Client: My target is exopolyphosphatase, also called guanosine-5'-triphosphate,3'-diphosphate pyrophosphatase. Its sequence is: MADVRLAVLDIGSNSVHLLVVDAHVGAPPLPATSHKEVLRLAEYLKDDGSISTYGQNRLVEFVRDSIDIAEDQGSEQILAFATSAIRSAPNGDETIDRIRHETGVELNVMSGEDEARVTFLAVRRWFGWSAGSILLMDIGGGSLELASGRDEYPDAALSLPLGAGRMHRDFLQSDVPSSDEVDGLRKYARHTIGRVAGNLNRVGRPDRMVGSSKTFRSLARIAGAAPSGAGIFVPRELKRKDMPGIIDELVHRTPSQRAALPGVSEARSGQVLAGAIVAEAAMTIFDVSTLRISPWALREGIIMRQLDLLDSSEVLSPTRPGIGALPPPALTMPSNGTSTGGTPDLSSADDAGAAIRPPVPAATAVPTAAAGSGRAAGSKRRK

My starting design, a 64-residue minibinder, is: MRKLTEEELKEKVTEFYEEYKDIEDEEEFNILAIIFIIMLAKSNGLTTEQEKDLFEYLNELGRR

This is the structural model for those sequences.
């Protein structure tokens, strides 16, 4: 095994980060270059949630500059990915297409179920084999991902439209919401999770319950977990019994006041209350007393998967002129995903969520069918 | 190439941990740890189970 220089490009909702690493067999890797820029995606959103042309320009410029840096540093491969926050914008697919067209970089953005599977891989490796069967919850801006399994990849994975940002916009219309708004969201979240809980429960009783995402990190911090400066190895937990107090602290504060709480950033201060309510609902439906907080999530899982797919000789050889992210292969139910080099079809038009229940020939729930007013239970596939 | 024993593999993970345990950027630590352990596992022909054991060992070091 010889030396290799890798570039990891991460486009998050609050920052963009390029890390170039020299990797050597048997020695700790050396970071060669680190370039991080604050880019708060929320500052570039129009009233309808779409990304402004100026915001798109800023993303293209950063990706182009990052490619130039990676090439100047002699990187042999670039792993590029973006959070689902970009895809959740109404023009998210257009933005990703523009970046690809103008820079040649294909950003790795997956379906919610594929995100759940890849995040589960990272969580599995963090907690190890001794954790047994894991139940994973991940609350993002647009969706709640749920996954459960005993192996490296989950036996069941699904995505619900219960993200903290989405639920804030749909249910909590004022900076300090009324008790009726809070109760409405709580009931909606419990109902939506309850309709699919059987699909996760059929995997078996989990041995370890895990929360990942900045939402869960923030909630644990409010409850007294160690700050990030204490390092990633300090165990962090979130207990269901603390959730009413956390919600009470959040509900009586404006977003500006919430940002003063430990672990709550200004960028997430508006949606953290909605995230807390969704978290409490999920913990209640799955009878979770304590969640362990994972420091590893989707980013780490994408890197692990890409490295796992590389043969040792392929890691050592430059294989492509130009730079582009390899999209992850579509996850198959067992262990082997069929990879179609560089262009896997991970479009969300697939019915992966509907595969959780035995199909009914009439109609199938679309992931947003849960947004219908409570009686959309018969959302069956017409085809 | 000579494959390392389980004890030698743990020594390598310990060396990594001691080198980077105080790194300020959590995201950089995560990326470095993942690259290191996976490359170490591949170069020694480790099974998925043995690779998971190395990640678990890193976690144990961090909790001490």
């Amino acid at each position: 095994m010889a030396d290799v220089r890798l570039a990891v490009l991460d486009i998050g909702s609050n920052s963009v980060h390029l890390l170039v690493v020299d990797a050597h067999v048997g020695a700790p890797p050396l970071p060669a270059t680190s370039h991080k820029e604050v880019l708060r995606l929320a500052e570039y959103l129009k009233d309808d949630g779409s990304i402004s042309t100026y915001g798109q320009n800023r993303l293209v410029e950063f990706v182009r500059d990052s490619i130039d840096i990676a090439e100047d540093q002699g990187s042999e491969q670039i792993l590029a990915f973006a959070t689902s926050a970009i895809r959740s914008a109404p023009n998210g697919d257009e933005t990703i297409d523009r970046i690809r067209h103008e820079t040649g970089v294909e950003l790795n953005v997956m379906s919610g179920e594929d995100e759940a599977r890849v995040t589960f891989l990272a969580v599995r490796r963090w907690f190890g084999w001794s954790a047994g069967s894991i139940l994973l919850m991940d609350i993002g801006g647009g969706s709640l991902e749920l996954a459960s399994g005993r192996d490296e990849y989950p036996d069941a994975a699904l995505s619900l439209p219960l993200g903290a940002g989405r639920m804030h916009r749909d249910f909590l219309q004022s900076d300090v919401p009324s008790s009726d708004e809070v109760d409405g969201l709580r009931k909606y979240a419990r109902h939506t999770i309850g309709r699919v809980a059987g699909n996760l429960n059929r995997v078996g009783r989990p041995d370890r319950m895990v929360g990942s995402s900045k939402t869960f990190r923030s909630l644990a911090r409010i409850a007294g977990a160690a700050p990030s400066g204490a390092g990633i190895f300090v165990p962090r937990e979130l207990k269901r019994k603390d959730m009413p107090g956390i919600i009470d602290e959040l509900v009586h504060r404006t977003p500006s006041q919430r940002a003063a709480l430990p672990g709550v950033s200004e960028a997430r201060s508006g949606q953290v209350l909605a995230g807390a309510i969704v978290a409490e609902a999920a913990m209640t439906i799955f009878d979770v007393s304590t969640l362990r907080i994972s420091p590893w999530a989707l980013r780490e899982g994408i890197i692990m998967r890409q490295l796992d797919l590389l043969d040792s000789s392929e890691v050592l050889s430059p294989t492509r002129p130009g730079i582009g992210a390899l999209p992850p292969p579509a996850l198959t139910m067992p262990s082997n995903g069929t990879s179609t080099g560089g262009t896997p079809d991970l479009s969300s038009a697939d019915d992966a969520g509907a595969a959780i229940r035995p199909p009914v020939p009439a109609a199938t729930a679309v992931p947003t069918a849960a947004a219908g007013s409570g009686r959309a239970a018969g959302s069956k596939r017409r085809k | 190439m000579r494959k390392l024993t389980e004890e030698e593999l743990k020594e390598k993970v310990t060396e990594f941990y001691e080198e980077y345990k105080d790194i300020e950027d959590e995201e950089e630590f995560n990326i470095l740890a993942i690259i290191f352990i996976i490359m170490l596992a591949k170069s020694n022909g480790l099974t998925t189970e043995q690779e998971k054991d190395l990640f678990e060992y890193l976690n144990e070091l961090g909790r001490r």

Where does it sit?

Consultant: Its three helices lie across the target's N-terminal strands, the loop around Pro29, and helical stretches near Arg125 and Met304. All structures and binding effects here are computed estimates, not measurements.

Client: The first trial puts tyrosine in place of the binder's Asn30 and isoleucine in place of Lys42. Is the effect on affinity positive, negative, or null?

Consultant: Negative, as predicted. Asn30 hydrogen-bonds to the target's Trp296 and Glu300, and Lys42 to the backbone of Asp308 and Leu310. Losing those bonds may matter, but the variant cannot be placed reliably, and neither edit is isolated. The starting design remains the baseline, the best so far.

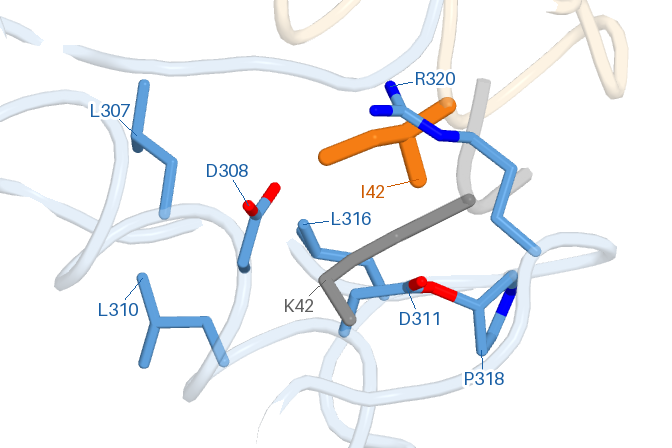
Isoleucine in place of Lys42 near the target's Asp308 and Leu310, with the old side chain gray, the new one orange and target residues blue. Only one of the repeated predictions is pictured each time, with dashes for its possible hydrogen bonds; the description keeps to bonds found in a majority of the models.

Client: Do methionine in place of Tyr20 and serine in place of Asp25 reduce binding?

Consultant: No, predicted binding holds. Methionine keeps Tyr20's contact with the target's Pro31 but loses Pro28 and the hydrogen bond to Pro29's backbone, which therefore look dispensable. Either residue at 25 only grazes the target. The baseline stays.

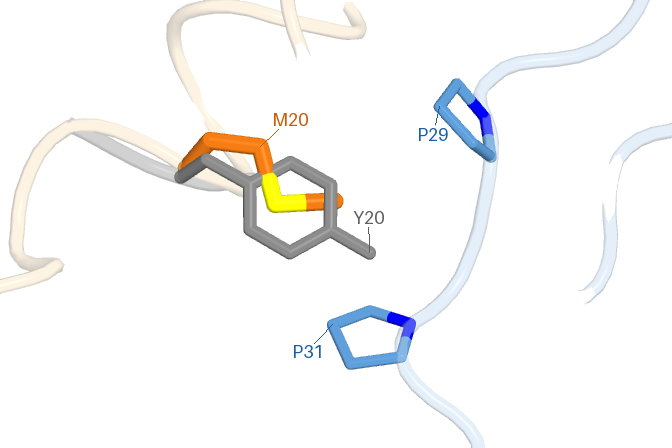
Methionine in place of Tyr20 by the target's Pro29 and Pro31, with the old binder overlaid on the new pose.

Client: Which way do phenylalanine in place of Ile38 and leucine in place of Glu49 shift affinity?

Consultant: Neither way; affinity is expected to stay similar. Phenylalanine keeps the target's Leu307 and exchanges Met304 for Asp311. Leucine rests against the target's Trp129, where glutamate made a hydrogen bond. These may be even trades, and neither is kept.

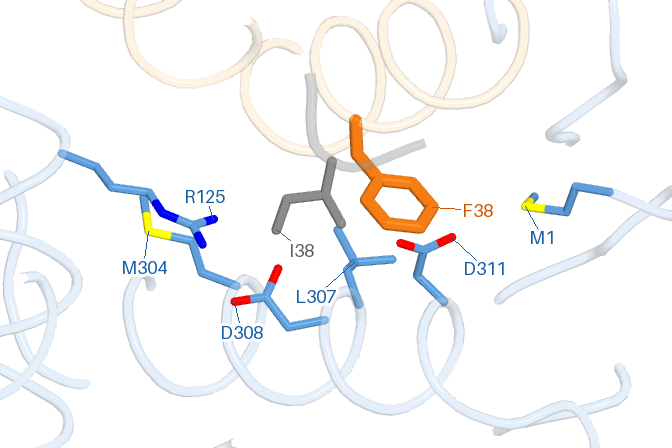
Phenylalanine in place of Ile38 near the target's Met304, Leu307 and Asp311.

Client: Is binding preserved, improved, or reduced with leucine in place of Phe16 and lysine in place of Leu40?

Consultant: Greatly reduced, in the prediction, with no dependable pose. Phe16 lies against the target's Pro28 and Pro29, and aromatic rings suit proline's flat face. Leu40 only brushes the target's Gly26, though a charge there could disturb the binder's own fold. Either edit could be responsible, and both are dropped.

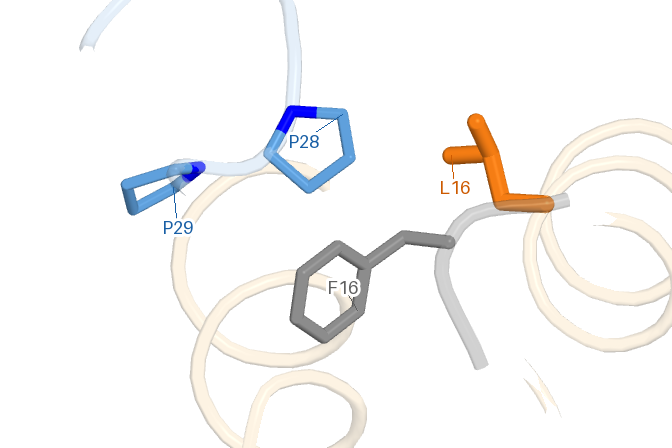
Leucine in place of Phe16 beside the target's Pro28 and Pro29.

Client: Tell me plainly whether arginine in place of Lys42, with leucine in place of Glu49, helps or harms.

Consultant: Neither, really, by the prediction. Arginine trades lysine's backbone hydrogen bonds for a salt bridge to the target's Asp308, but approaches the like-charged Arg125. The pose shifts, and leucine finds no lasting contact. Keeping a positive charge at 42 seems tolerated. The baseline stands.

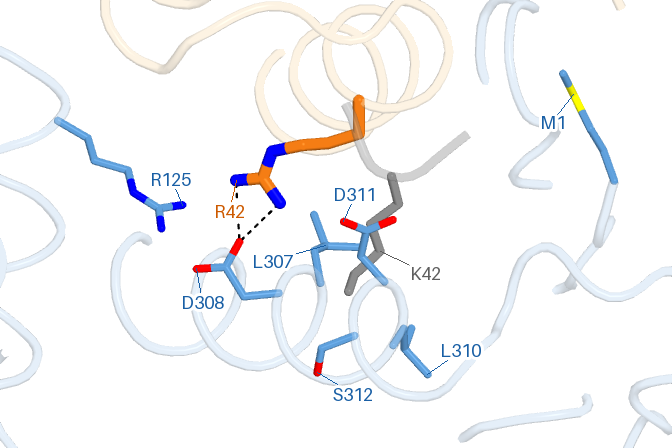
Arginine in place of Lys42 near the target's Arg125 and Asp308.

Client: Are tryptophan in place of Phe36 and proline in place of Lys42 positive, negative, or null?

Consultant: Negative, as modelled, so both are discarded. Phe36 fits against the target's Ala27, Pro28 and Pro29, where tryptophan may be too large. Proline removes lysine's hydrogen bonds and tends to break helices. With the pose uncertain, these remain guesses.

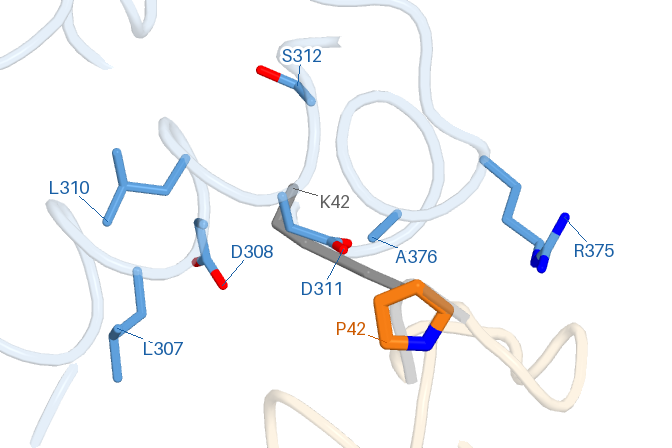
Proline in place of Lys42 near the target's Asp308 and Leu310.

Client: Do isoleucine in place of Thr48 and arginine in place of Lys52 reduce binding?

Consultant: No, they increase predicted binding, and both enter the baseline. Isoleucine, like threonine, only skims the target's Glu152. Arginine keeps lysine's contact with Trp129 and loses Arg124, while the binder's Met39 gains the target's Met1. These contacts don't clearly explain the gain.

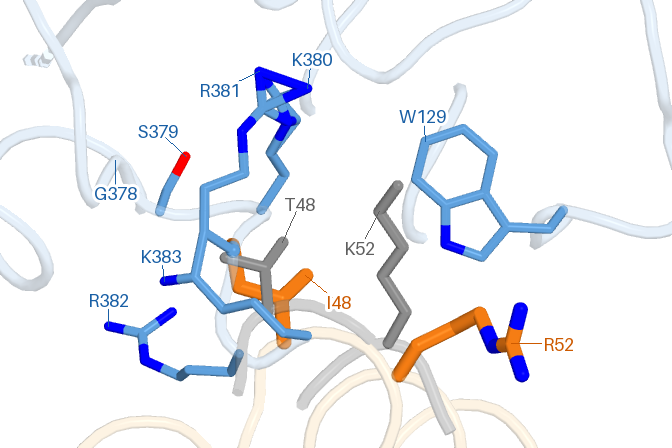
Arginine in place of Lys52 and isoleucine in place of Thr48, with the target's Trp129 and Gly378 through Lys383.

Client: Predict the direction for tryptophan in place of both Ile48 and Phe55.

Consultant: Downward; computed affinity drops. Trp48 reaches the target's Arg125 and Trp129, and Trp55 keeps phenylalanine's contact with Trp296. However, the binder's Asn59 loses its hydrogen bond to the target's Trp126 backbone. The added bulk may unseat the third helix. Neither edit is kept.

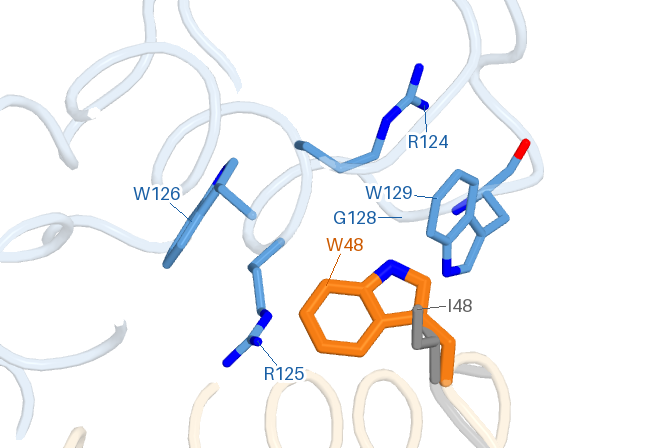
Tryptophan in place of Ile48 near the target's Arg125 and Trp129, with the old binder overlaid on the new pose.

Client: With methionine in place of Leu32 and lysine in place of Ile48, is binding preserved, improved, or reduced?

Consultant: Preserved, in the prediction. Methionine covers the target's Val21, Pro29 and Pro31, just as leucine does. Lysine adds salt bridges to the target's Glu152 and Asp308, perhaps offset by repulsion from Arg125. The baseline is unchanged.

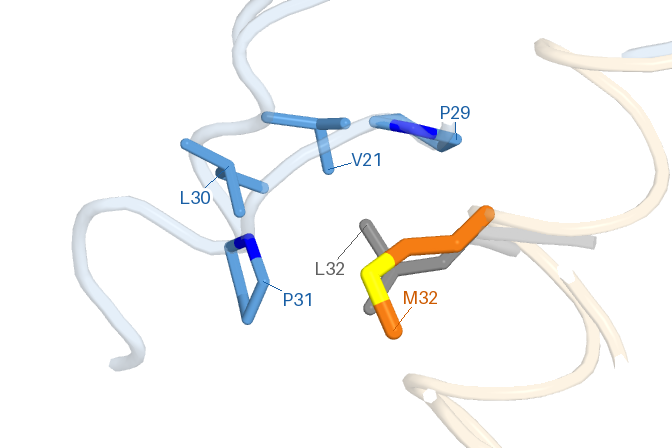
Methionine in place of Leu32 against the target's Val21, Pro29 and Pro31.

Client: Do isoleucine in place of Arg52 and glutamine in place of Glu56 help or harm?

Consultant: They help predicted binding greatly, and both join the baseline. Arginine contacts the target's Trp129, whereas isoleucine nestles against Arg125, Gly128 and Trp129. The binder's Glu49 gains a backbone hydrogen bond to Trp129, and Ile48 settles against Glu152. Position 56 stays peripheral. An uncharged, branched side chain plausibly fits better beside Arg125, though the credit belongs to the pair.

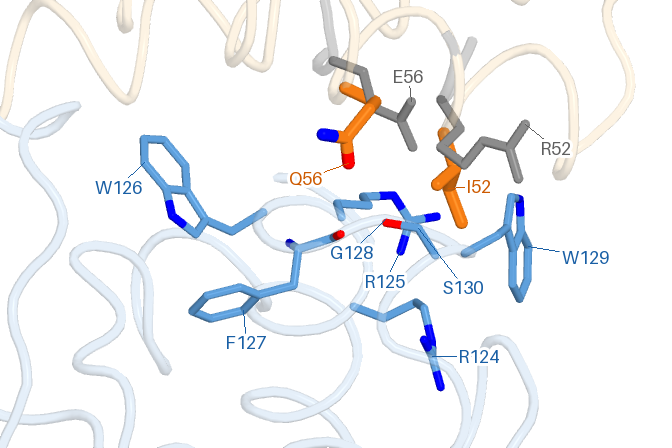
Isoleucine in place of Arg52 and glutamine in place of Glu56, along the target's Arg124 through Ser130.

Client: Are tyrosine in place of Ile34 and phenylalanine in place of Gln56 positive, negative, or null?

Consultant: Strongly negative, as computed. Tyrosine keeps isoleucine's contacts with the target's Trp296, Glu300 and Met304, adding Ile303 and a hydrogen bond to Trp296. Phenylalanine leans on Phe127 and Gly128. Yet the binder's Asn30 loses its packing against Trp296, and Leu58 loses Phe233, so the rings may displace their neighbours. The baseline stays.

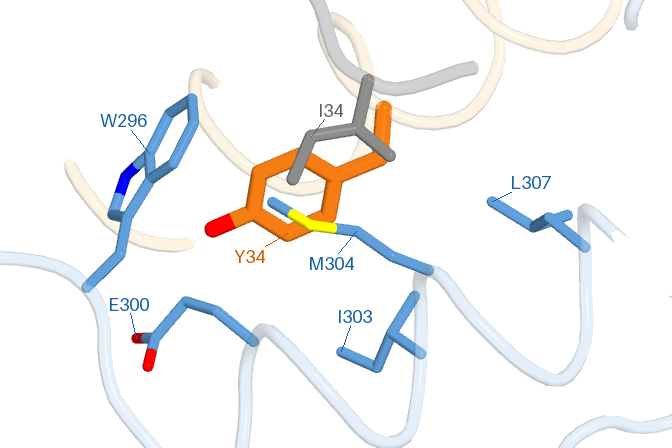
Tyrosine in place of Ile34 among the target's Trp296, Glu300, Ile303 and Met304.

Client: Do tyrosine in place of Lys42 and tryptophan in place of Gly62 reduce binding?

Consultant: Yes, predicted binding falls sharply, and neither is kept. Tyrosine meets the target's Asp311 but gives up lysine's hold on Asp308. Tryptophan reaches Phe233, Val234 and Pro235, and hydrogen-bonds to Phe233's backbone, where glycine hardly makes contact. Losing the charge at 42 fits the earlier declines, though tryptophan may contribute.

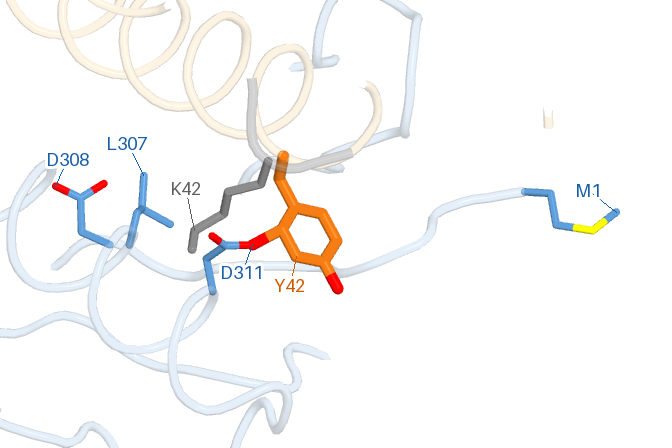
Tyrosine in place of Lys42 near the target's Asp308 and Asp311.

Client: Which way does affinity move with methionine in place of Ile35 and alanine in place of Ile52?

Consultant: Steeply downward, by the prediction. Methionine keeps the target's Val21 and Leu307 and adds Leu6. Alanine retains only Trp129, and the binder's Glu49 loses its backbone hydrogen bond there. Alanine probably underfills that patch, although methionine isn't cleared. Both are dropped.

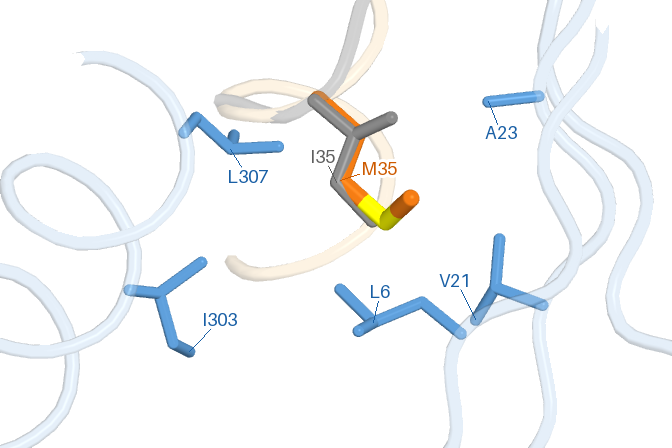
Methionine in place of Ile35 near the target's Leu6, Val21 and Leu307.

Client: Is binding preserved, improved, or reduced by valine in place of Ile34 and leucine in place of Ile35?

Consultant: Preserved, as modelled. Valine keeps the target's Trp296, Glu300 and Met304 and adds Ile303. Leucine holds Leu307 and swaps Val21 for Ile303. Glu49's backbone hydrogen bond disappears here too, so that loss alone needn't be costly. This surface seems to accept similar branched side chains. The baseline remains.

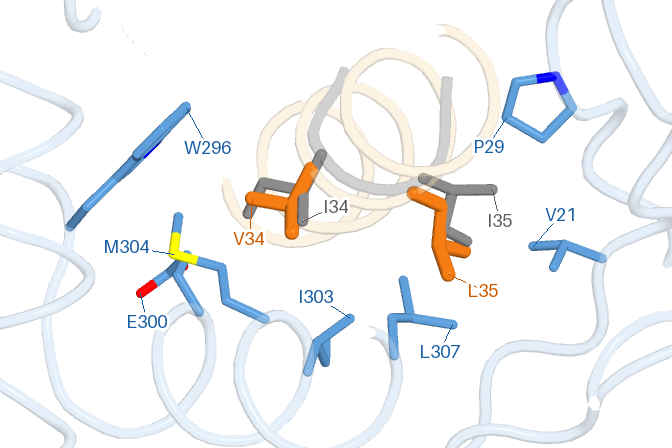
Valine in place of Ile34 and leucine in place of Ile35, near the target's Trp296, Ile303, Met304 and Leu307.

Client: Do proline in place of Glu51 and alanine in place of Ile52 help or harm?

Consultant: They harm predicted binding. Proline touches the target's Arg125 but loses glutamate's salt bridge to it, and may distort the helix, though it also removes a like charge near Asp308. Alanine contacts Arg125 and Trp129 but misses Gly128. Both alanine variants decline, suggesting that 52 needs more bulk, although each carries another edit. Neither edit is kept.

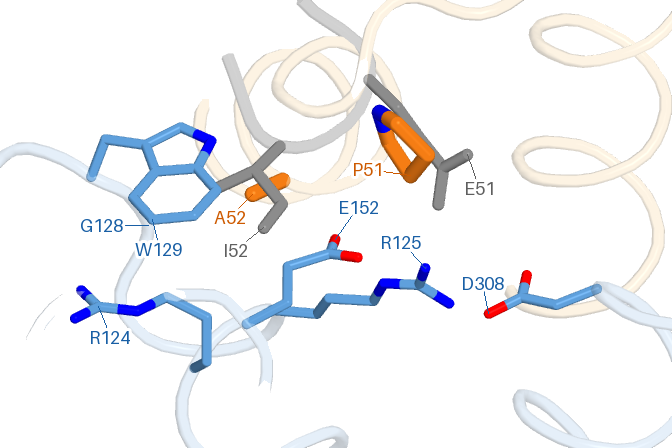
Alanine in place of Ile52 and proline in place of Glu51, near the target's Arg125, Gly128 and Trp129.

Client: Which design is best overall?

Consultant: The one with isoleucine in place of Thr48 and Lys52, and glutamine in place of Glu56. Its predicted binding is far better than the start's, with a confidently modelled interface: MRKLTEEELKEKVTEFYEEYKDIEDEEEFNILAIIFIIMLAKSNGLTIEQEIDLFQYLNELGRR

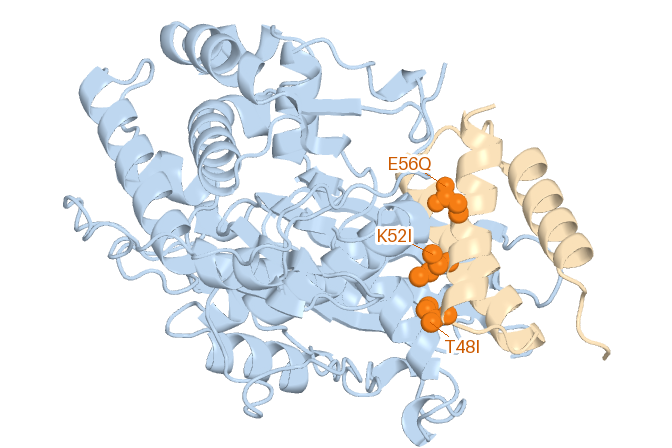
The whole final complex, with the target pale blue, the binder pale orange and side chains that differ from the start as orange spheres.

Client: What does this target want from a binder?

Consultant: The predictions favor a hydrophobic central helix, with medium aliphatic side chains at binder positions 31, 32, 34 and 35 facing the target's Leu19, Val21, Ile303 and Leu307. They favor keeping phenylalanines at 16 and 36 against its proline-rich loop, and isoleucine at 52 beside its Arg125 and Trp129.

The favored polar anchors are Asn30 at the target's Trp296, a positive residue at 42 by Asp308, and Glu51 at Arg125. The binder's Glu26 and Glu27 also form salt bridges, though no trial tests them.

Since edits come in pairs, the cautions are tentative: avoid larger aromatics at 34, 36, 48, 55, 56 and 62, prolines within the helices, alanine at 52, and uncharged residues at 42. Extra contacts alone don't ensure better predicted binding.